The target was a YlxR domain-containing protein from Microbacteriaceae, with the sequence: MEPVRTCVGCRSRAPRSSLLRVVAQDSELVVDPSATRPGRGAWLHPVEECLELALKRRAFGRALRVEGTLDTATIRSQFIRTG

The starting design was an 88-residue minibinder, with the sequence: SNEEMYRAMYAVAERHAGRRRARRFVNRMMRIARNGGSDDQMFQVMADLTATLSRSQLRAMDRDFARALYFNPEMGDFIMDFFDEILD

In silico complex, binder last:
């Protein structure tokens, strides 16, 4: 039985295997490719459109229960490198 | 281990909903895991556990589960998804 998660960008439910896990590390957003890093994770379609939606809506802070500003430079770089 | 995870979940449930409800909660979750149950079944168990809690109690329980399941991201992410749904 495959778990489903909600994409934090587009808000659609999708199989967990089709999404990337994103975590906050030292107030910085990073992709967790193995989905094994401890702590809360937010799930995201691996497409730039969903990343931009999530960033515009400030969805990661709410989803990850993080107050304050999250640094987005690393996660943006991670999507450019895969693009 | 799975046993350590369920002990941590019991502790959170006991703190917020009492010993009887916490025992029922953990037993139902373990039964679902053993029988290959669905996310929908687990959501119902969470809904039953939280049915009588105020919004402030739900936020406190959410926070406690996040801490308790820090090293168990699969279960932790599931429970976070539940609280996101009901605190929407």
């Amino acid at each position: 039985m495959e778990p489903v998660r909600t994409c934090v960008g587009c808000r659609s439910r999708a199989p967990r295997s089709s999404l990337l896990r994103v975590v906050a590390q030292d107030s910085e957003l990073v992709v967790d490719p193995s989905a094994t890093r401890p702590g809360r994770g937010a799930w995201l379609h691996p497409v730039e459109e969903c990343l931009e939606l999530a960033l515009k809506r400030r969805a990661f802070g709410r989803a990850l229960r993080v107050e304050g500003t999250l640094d987005t430079a690393t996660i943006r770089s991670q999507f450019i490198r895969t693009g | 281990s799975n046993e350590e995870m369920y002990r941590a979940m019991y502790a959170v449930a006991e703190r917020h909903a009492g010993r009887r409800r916490a025992r029922r909660f953990v037993n139902r979750m373990m039964r679902i895991a053993r029988n290959g149950g669905s996310d929908d079944q687990m959501f119902q168990v969470m809904a039953d556990l939280t049915a009588t809690l105020s919004r402030s109690q739900l936020r406190a329980m959410d926070r406690d589960f996040a801490r308790a399941l820090y090293f168990n991201p699969e279960m932790g992410d599931f429970i976070m998804d539940f609280f996101d749904e009901i605190l929407d």

The site on the target was rich in arginine and included strand residues R5, R21 and W43, a loop running from T36 to G41, and R65 in another loop. The binder faced it with helices 3, 4 and 5 and the loop preceding helix 5. Each step mutated the best design so far, called the current lead, and was compared with it. All structures and binding effects described here were computed, and none was measured.

In step 1, D to I at position 62 gave a weaker predicted binder than the starting design. Binder D62, in helix 4, had formed salt bridges with target R40 and R65 and a backbone hydrogen bond to R40. The variant could not be placed reliably, but isoleucine carries no charge, so loss of the ion pairing was a plausible cause.

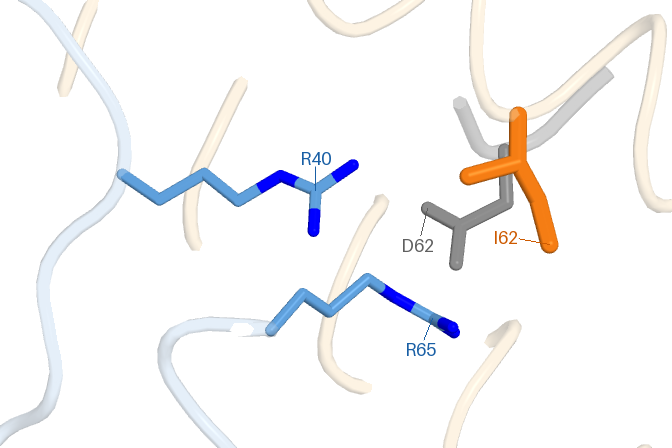
D to I at position 62, with the old side chain in gray, the new one in orange and target R40 and R65 in blue. Dashes in these pictures mark polar contacts in a single prediction; the text follows the consensus of the predictions, so the two can differ.

In step 2, with D to L at position 62, predicted binding suffered. Again no dependable complex emerged. Leucine generally suits a helix better than isoleucine does, so the shared result pointed more to the missing carboxylate than to side-chain shape. The binder kept D62.

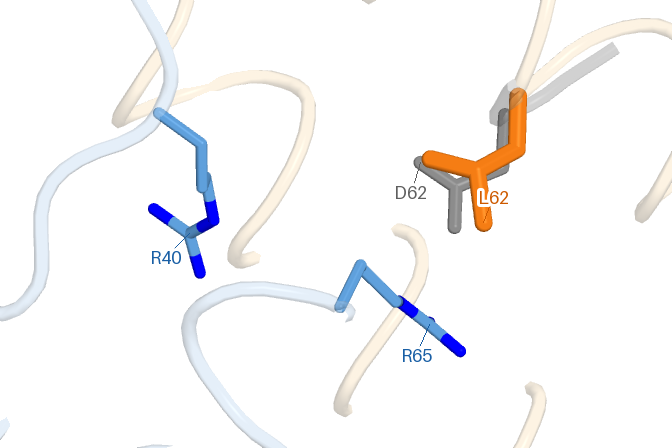
D to L at position 62, shown with target R40 and R65.

In step 3, the variant with D to F at position 84 was predicted to perform better than the current lead, and replaced it. In helix 5, the aspartate had paired with target R65; the phenylalanine instead lay against target T6, V8, R11 and A63. Their methyl and methylene groups probably offered the ring a nonpolar patch worth more than the salt bridge. Elsewhere, binder E74 paired with target R16, and binder M80 and D81 met target A42 and R5, respectively, while binder P73 lost contact with target T36.

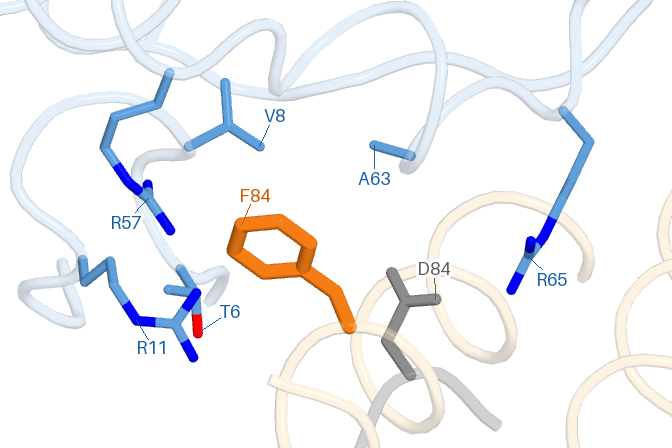
D to F at position 84, shown with target T6, V8, R11, A63 and R65.

In step 4, D to N at position 88 was modelled as an affinity-reducing change. Binder D88, at the C terminus, had made a salt bridge with target R62 and a backbone hydrogen bond to target R11. The variant's placement was uncertain, but asparagine is nearly the same size as aspartate, which suggested that the charge mattered.

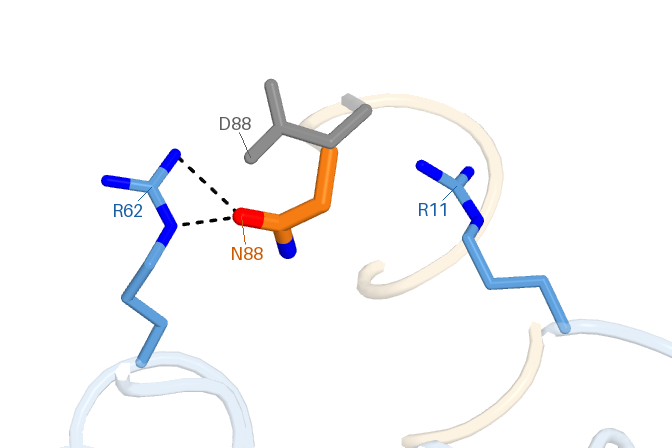
D to N at position 88, shown with target R11 and R62.

Step 5 set D to Y at position 77 against the current lead, and the predicted advantage went to the lead by a wide margin. Binder D77, in helix 5, had formed a salt bridge with target R21 and hydrogen bonds to target W43 and the G41 backbone, while resting against G41 and W43. No reliable arrangement was found for the variant. A bulky, neutral ring seemed unlikely to reproduce this compact polar network.

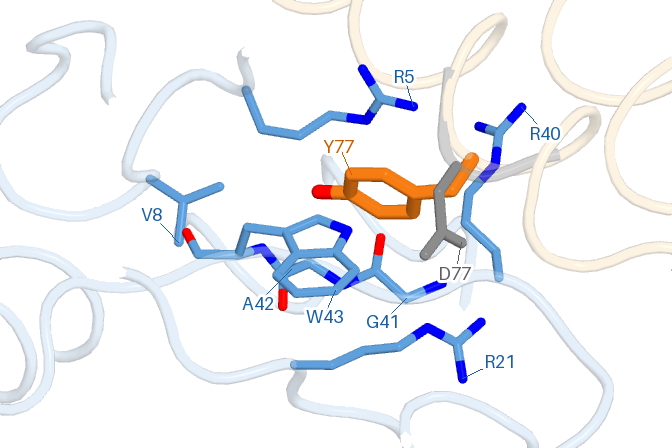
D to Y at position 77, overlaid on the earlier design's pose, with target R21, G41 and W43.

In step 6, D to K at position 39 together with I to L at position 79 was strongly unfavorable for predicted binding. Binder D39, in helix 3, had touched target P3, hydrogen-bonded to the V4 backbone and paired with R5, whereas binder I79, in helix 5, only grazed target R40. The new contacts could not be assigned. Charge reversal beside an arginine was a reasonable suspect, although this step did not separate the mutations.

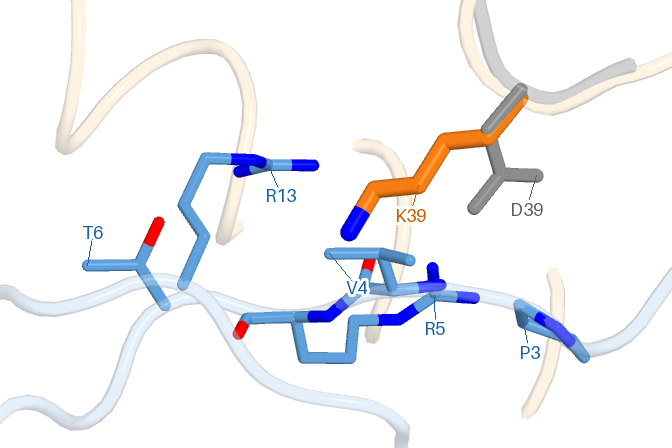
D to K at position 39, overlaid on the earlier design's pose, with target P3, V4 and R5.

In step 7, G to N at position 76 produced a much stronger predicted binder, which became the current lead. The glycine, in helix 5, had scarcely reached target R40, whereas the asparagine lay against that arginine and hydrogen-bonded to it. An amide oxygen can accept a hydrogen bond from a guanidinium group, and the gain probably came from placing such a partner in largely unused space.

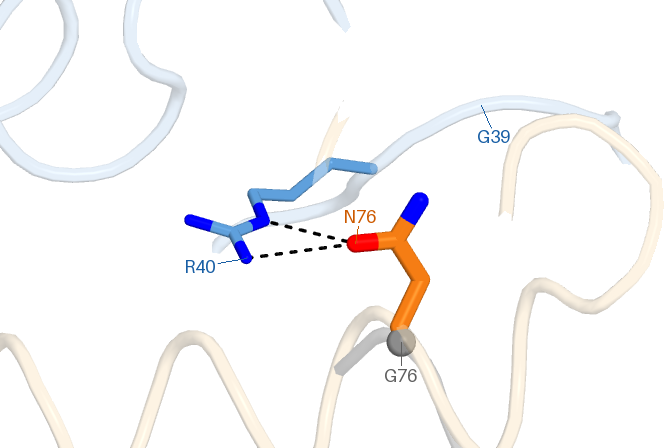
G to N at position 76, shown with target G39 and R40.

In step 8, with M to W at position 80, computed binding suffered badly. The methionine, in helix 5, had rested on target R40, A42 and A63. Tryptophan exchanged target A42 for V8 and added a hydrogen bond to the A63 backbone, but binder F84 lost its own contact with target A63. The large indole may have crowded the phenylalanine one helical turn away.

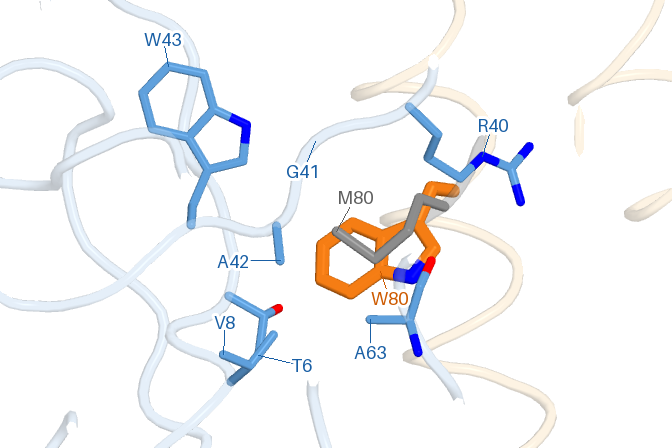
M to W at position 80, shown with target V8, R40, A42 and A63.

In step 9, the variant with D to K at position 39 alone was predicted to perform far worse than the current lead. The salt bridge with target R5 disappeared, and the lysine, although hydrogen-bonded to the target V4 backbone, sat near the like charge of target R13. Binder D40 paired with that arginine, but binder D81 lost its salt bridge to it and a hydrogen bond to target T6, and binder F84 also left T6. The reversal was thus damaging by itself, apparently disturbing helix 5 contacts as well.

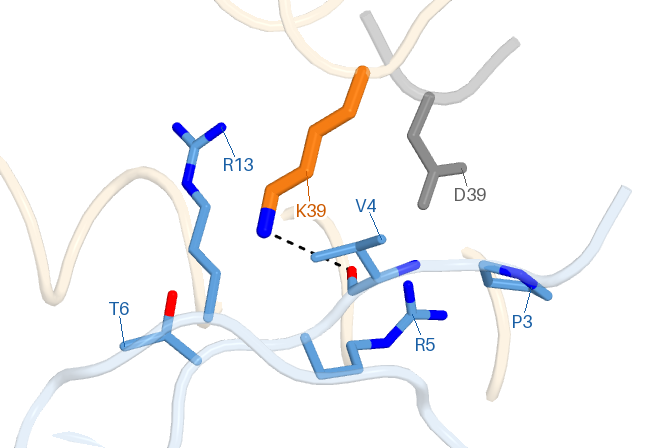
D to K at position 39, shown with target V4, R5, T6 and R13.

In step 10, D to H at position 81 was roughly affinity-neutral in the prediction and was not carried forward. Histidine at this helix 5 position preserved the contact with target R5 and the hydrogen bond to the T6 backbone, but gave up the bond to the T6 side chain and the salt bridge with R13. New packing of binder A66 against target R65, and of binder F78 against target R5, may have compensated.

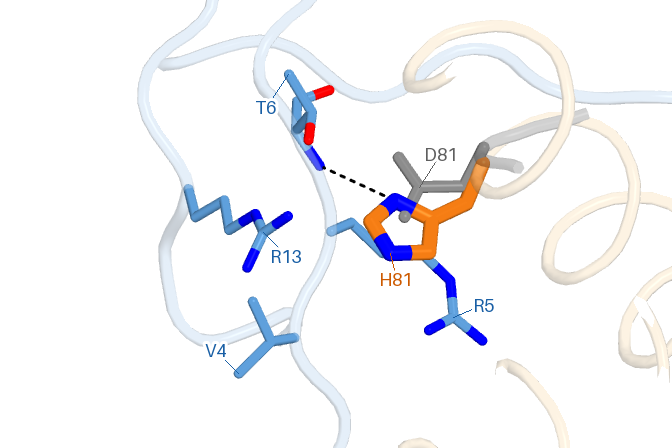
D to H at position 81, shown with target R5, T6 and R13.

Step 11 compared D to A at position 77 with the current lead, and the lead held a large predicted advantage. The variant had no well-defined binding mode. Alanine could hardly have been too bulky, so the likelier cause was removal of the carboxylate that had engaged target R21, G41 and W43.

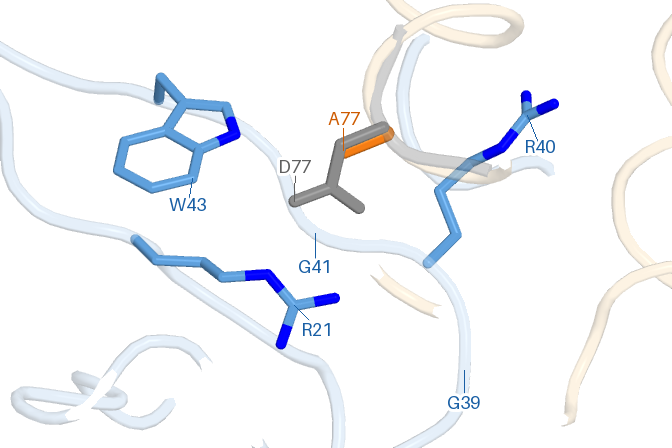
D to A at position 77, overlaid on the earlier design's pose, with target R21, G41 and W43.

In step 12, P to D at position 73 was highly unfavorable for modelled binding. The proline, early in helix 5, had only brushed target R21, R37 and G39, and the variant could not be positioned with confidence. The contacts did not explain so large a loss, although proline's rigidity may have helped to shape this part of the binder.

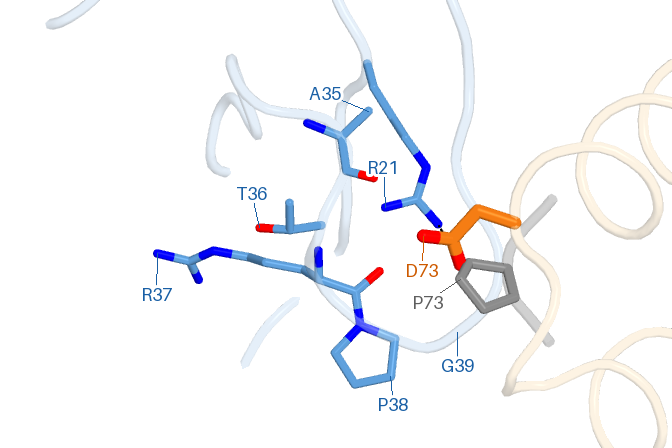
P to D at position 73, shown with target R21, R37 and G39.

In step 13, D to M at position 77 gave a far weaker predicted binder than the current lead. No trustworthy complex was obtained. Methionine is flexible, but like tyrosine and alanine it lacks the charge to pair with target R21, and it was probably a poor hydrogen-bond partner for target G41 and W43.

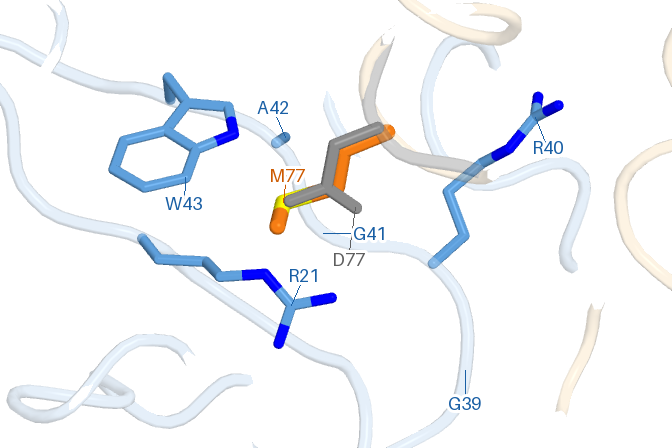
D to M at position 77, overlaid on the earlier design's pose, with target R21, G41 and W43.

In step 14, with F to N at position 43 and F to R at position 84, predicted binding fell sharply. Binder F43, in helix 3, had made marginal contact with target R13, and the asparagine found no consistent partner. At position 84, arginine still met target T6 and A63, but lost the ring's contacts with target V8, R11 and A59 and brought positive charge close to R11. Repulsion, poorer packing and a less stable helix 3 were all possible causes, and neither mutation could be blamed alone.

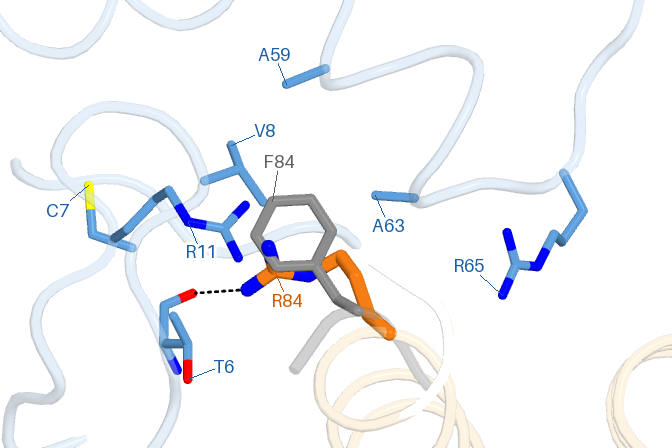
F to R at position 84, shown with target T6, V8, R11, A59 and A63.

In step 15, the variant with D to E at position 39 was predicted to outperform the current lead and was carried forward. Both acids formed a salt bridge with target R5, and the only other change was that binder D77 no longer packed against target W43. The contacts therefore left the gain unexplained, though the longer glutamate may have reached the arginine more comfortably.

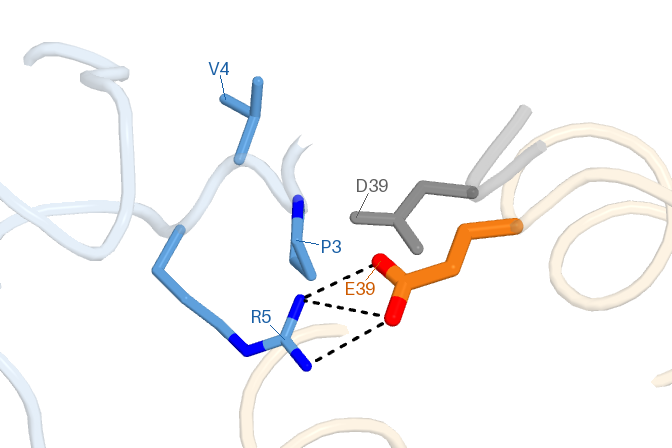
D to E at position 39, shown with target P3, V4 and R5.

In step 16, Y to A at position 70 was computed to be a strongly affinity-reducing change. The tyrosine, in the loop before helix 5, had lain against target P38 and G39. Alanine lost this packing but kept the main-chain hydrogen bond to target G39. Contacts also shifted elsewhere, with binder D88, for example, pairing with target R11 and no longer resting on target R62. A methyl group may have been too small to support this loop in the surrounding sequence.

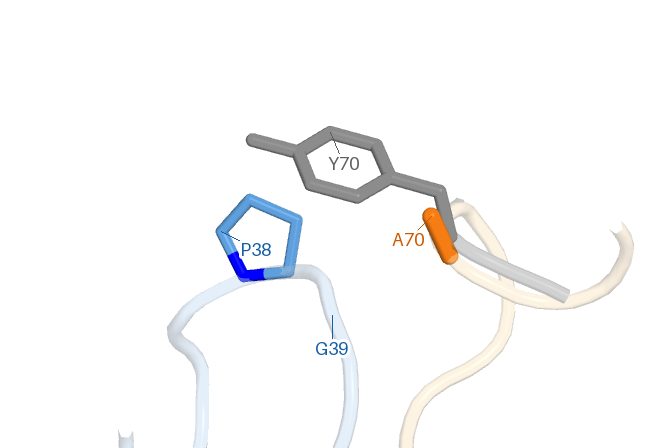
Y to A at position 70, shown with target P38 and G39.

Step 17 set Y to R at position 70 plus M to G at position 80 against the current lead, and the predicted advantage went to the variant, which became the lead. Like alanine, the arginine kept only the main-chain hydrogen bond to target G39, while the glycine gave up methionine's packing on target R40, A42 and A63 and just skimmed R40. Meanwhile, binder F71 gained contact with target P38, and binder N76 added a backbone hydrogen bond to target R40. The binder may have settled closer to the target loop, but neither mutation could be credited separately.

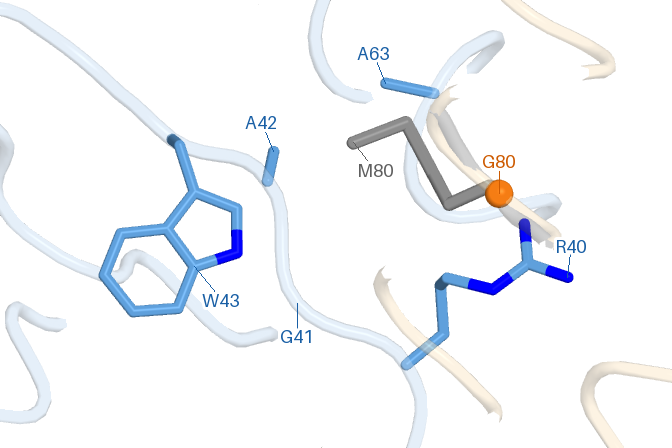
M to G at position 80, shown with target R40, A42 and A63.

In step 18, D to Q at position 77 was very unfavorable for predicted binding. The variant's geometry on the target remained unresolved. Glutamine can form hydrogen bonds but is longer and uncharged, so polarity alone appeared insufficient for the site formed by target R21, G41 and W43.

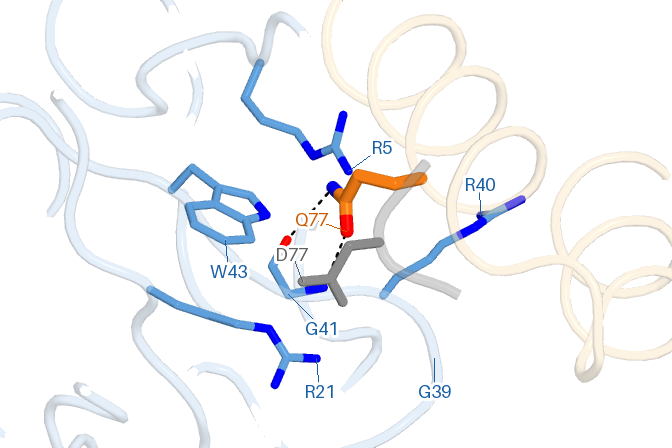
D to Q at position 77, overlaid on the earlier design's pose, with target R21, G41 and W43.

In step 19, F to D at position 84 yielded a weaker predicted binder than the current lead. Aspartate regained its salt bridge with target R65, and binder R59 and R63 no longer sat near that like charge. However, the packing on target T6, V8, R11 and A63 was lost, as was a hydrogen bond from binder E85 to target T6. As in step 3, covering the nonpolar patch seemed the more valuable role.

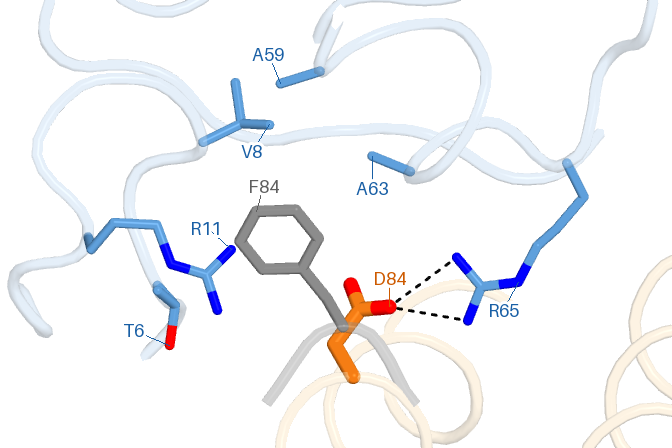
F to D at position 84, shown with target T6, V8, R11, A63 and R65.

The best design overall was the lead from step 17, which carried E39, R70, N76, G80 and F84 and was predicted to bind far better than the start. Its sequence was: SNEEMYRAMYAVAERHAGRRRARRFVNRMMRIARNGGSEDQMFQVMADLTATLSRSQLRAMDRDFARALRFNPEMNDFIGDFFFEILD

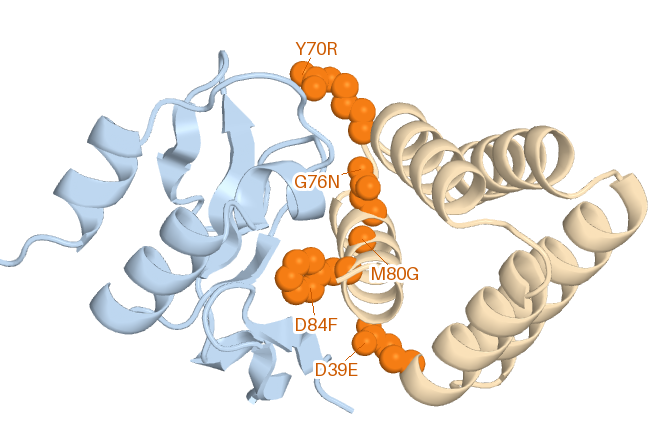
The whole final complex, with the target in pale blue, the binder in pale orange and side chains that differ from the start as orange spheres.

Taken together, the predictions favored a binder that met the target's arginines with well-placed acids: D77 at target R21, G41 and W43, where every replacement tried was far worse; D62 at target R40 and R65; E39, in preference to aspartate, at target R5; and D88 at target R62. They also favored an amide at position 76 against target R40 and an aromatic ring at position 84 over target T6, V8, R11 and A63. Binder R70 and G80 were favored as a pair, and position 81 tolerated histidine. The predictions disfavored neutral residues at positions 62, 77 and 88, lysine at 39, alanine at 70, tryptophan at 80, and asparagine at 43 combined with arginine at 84. Even on this basic surface, they did not favor negative charge everywhere, preferring proline at 73 and phenylalanine at 84 to aspartate.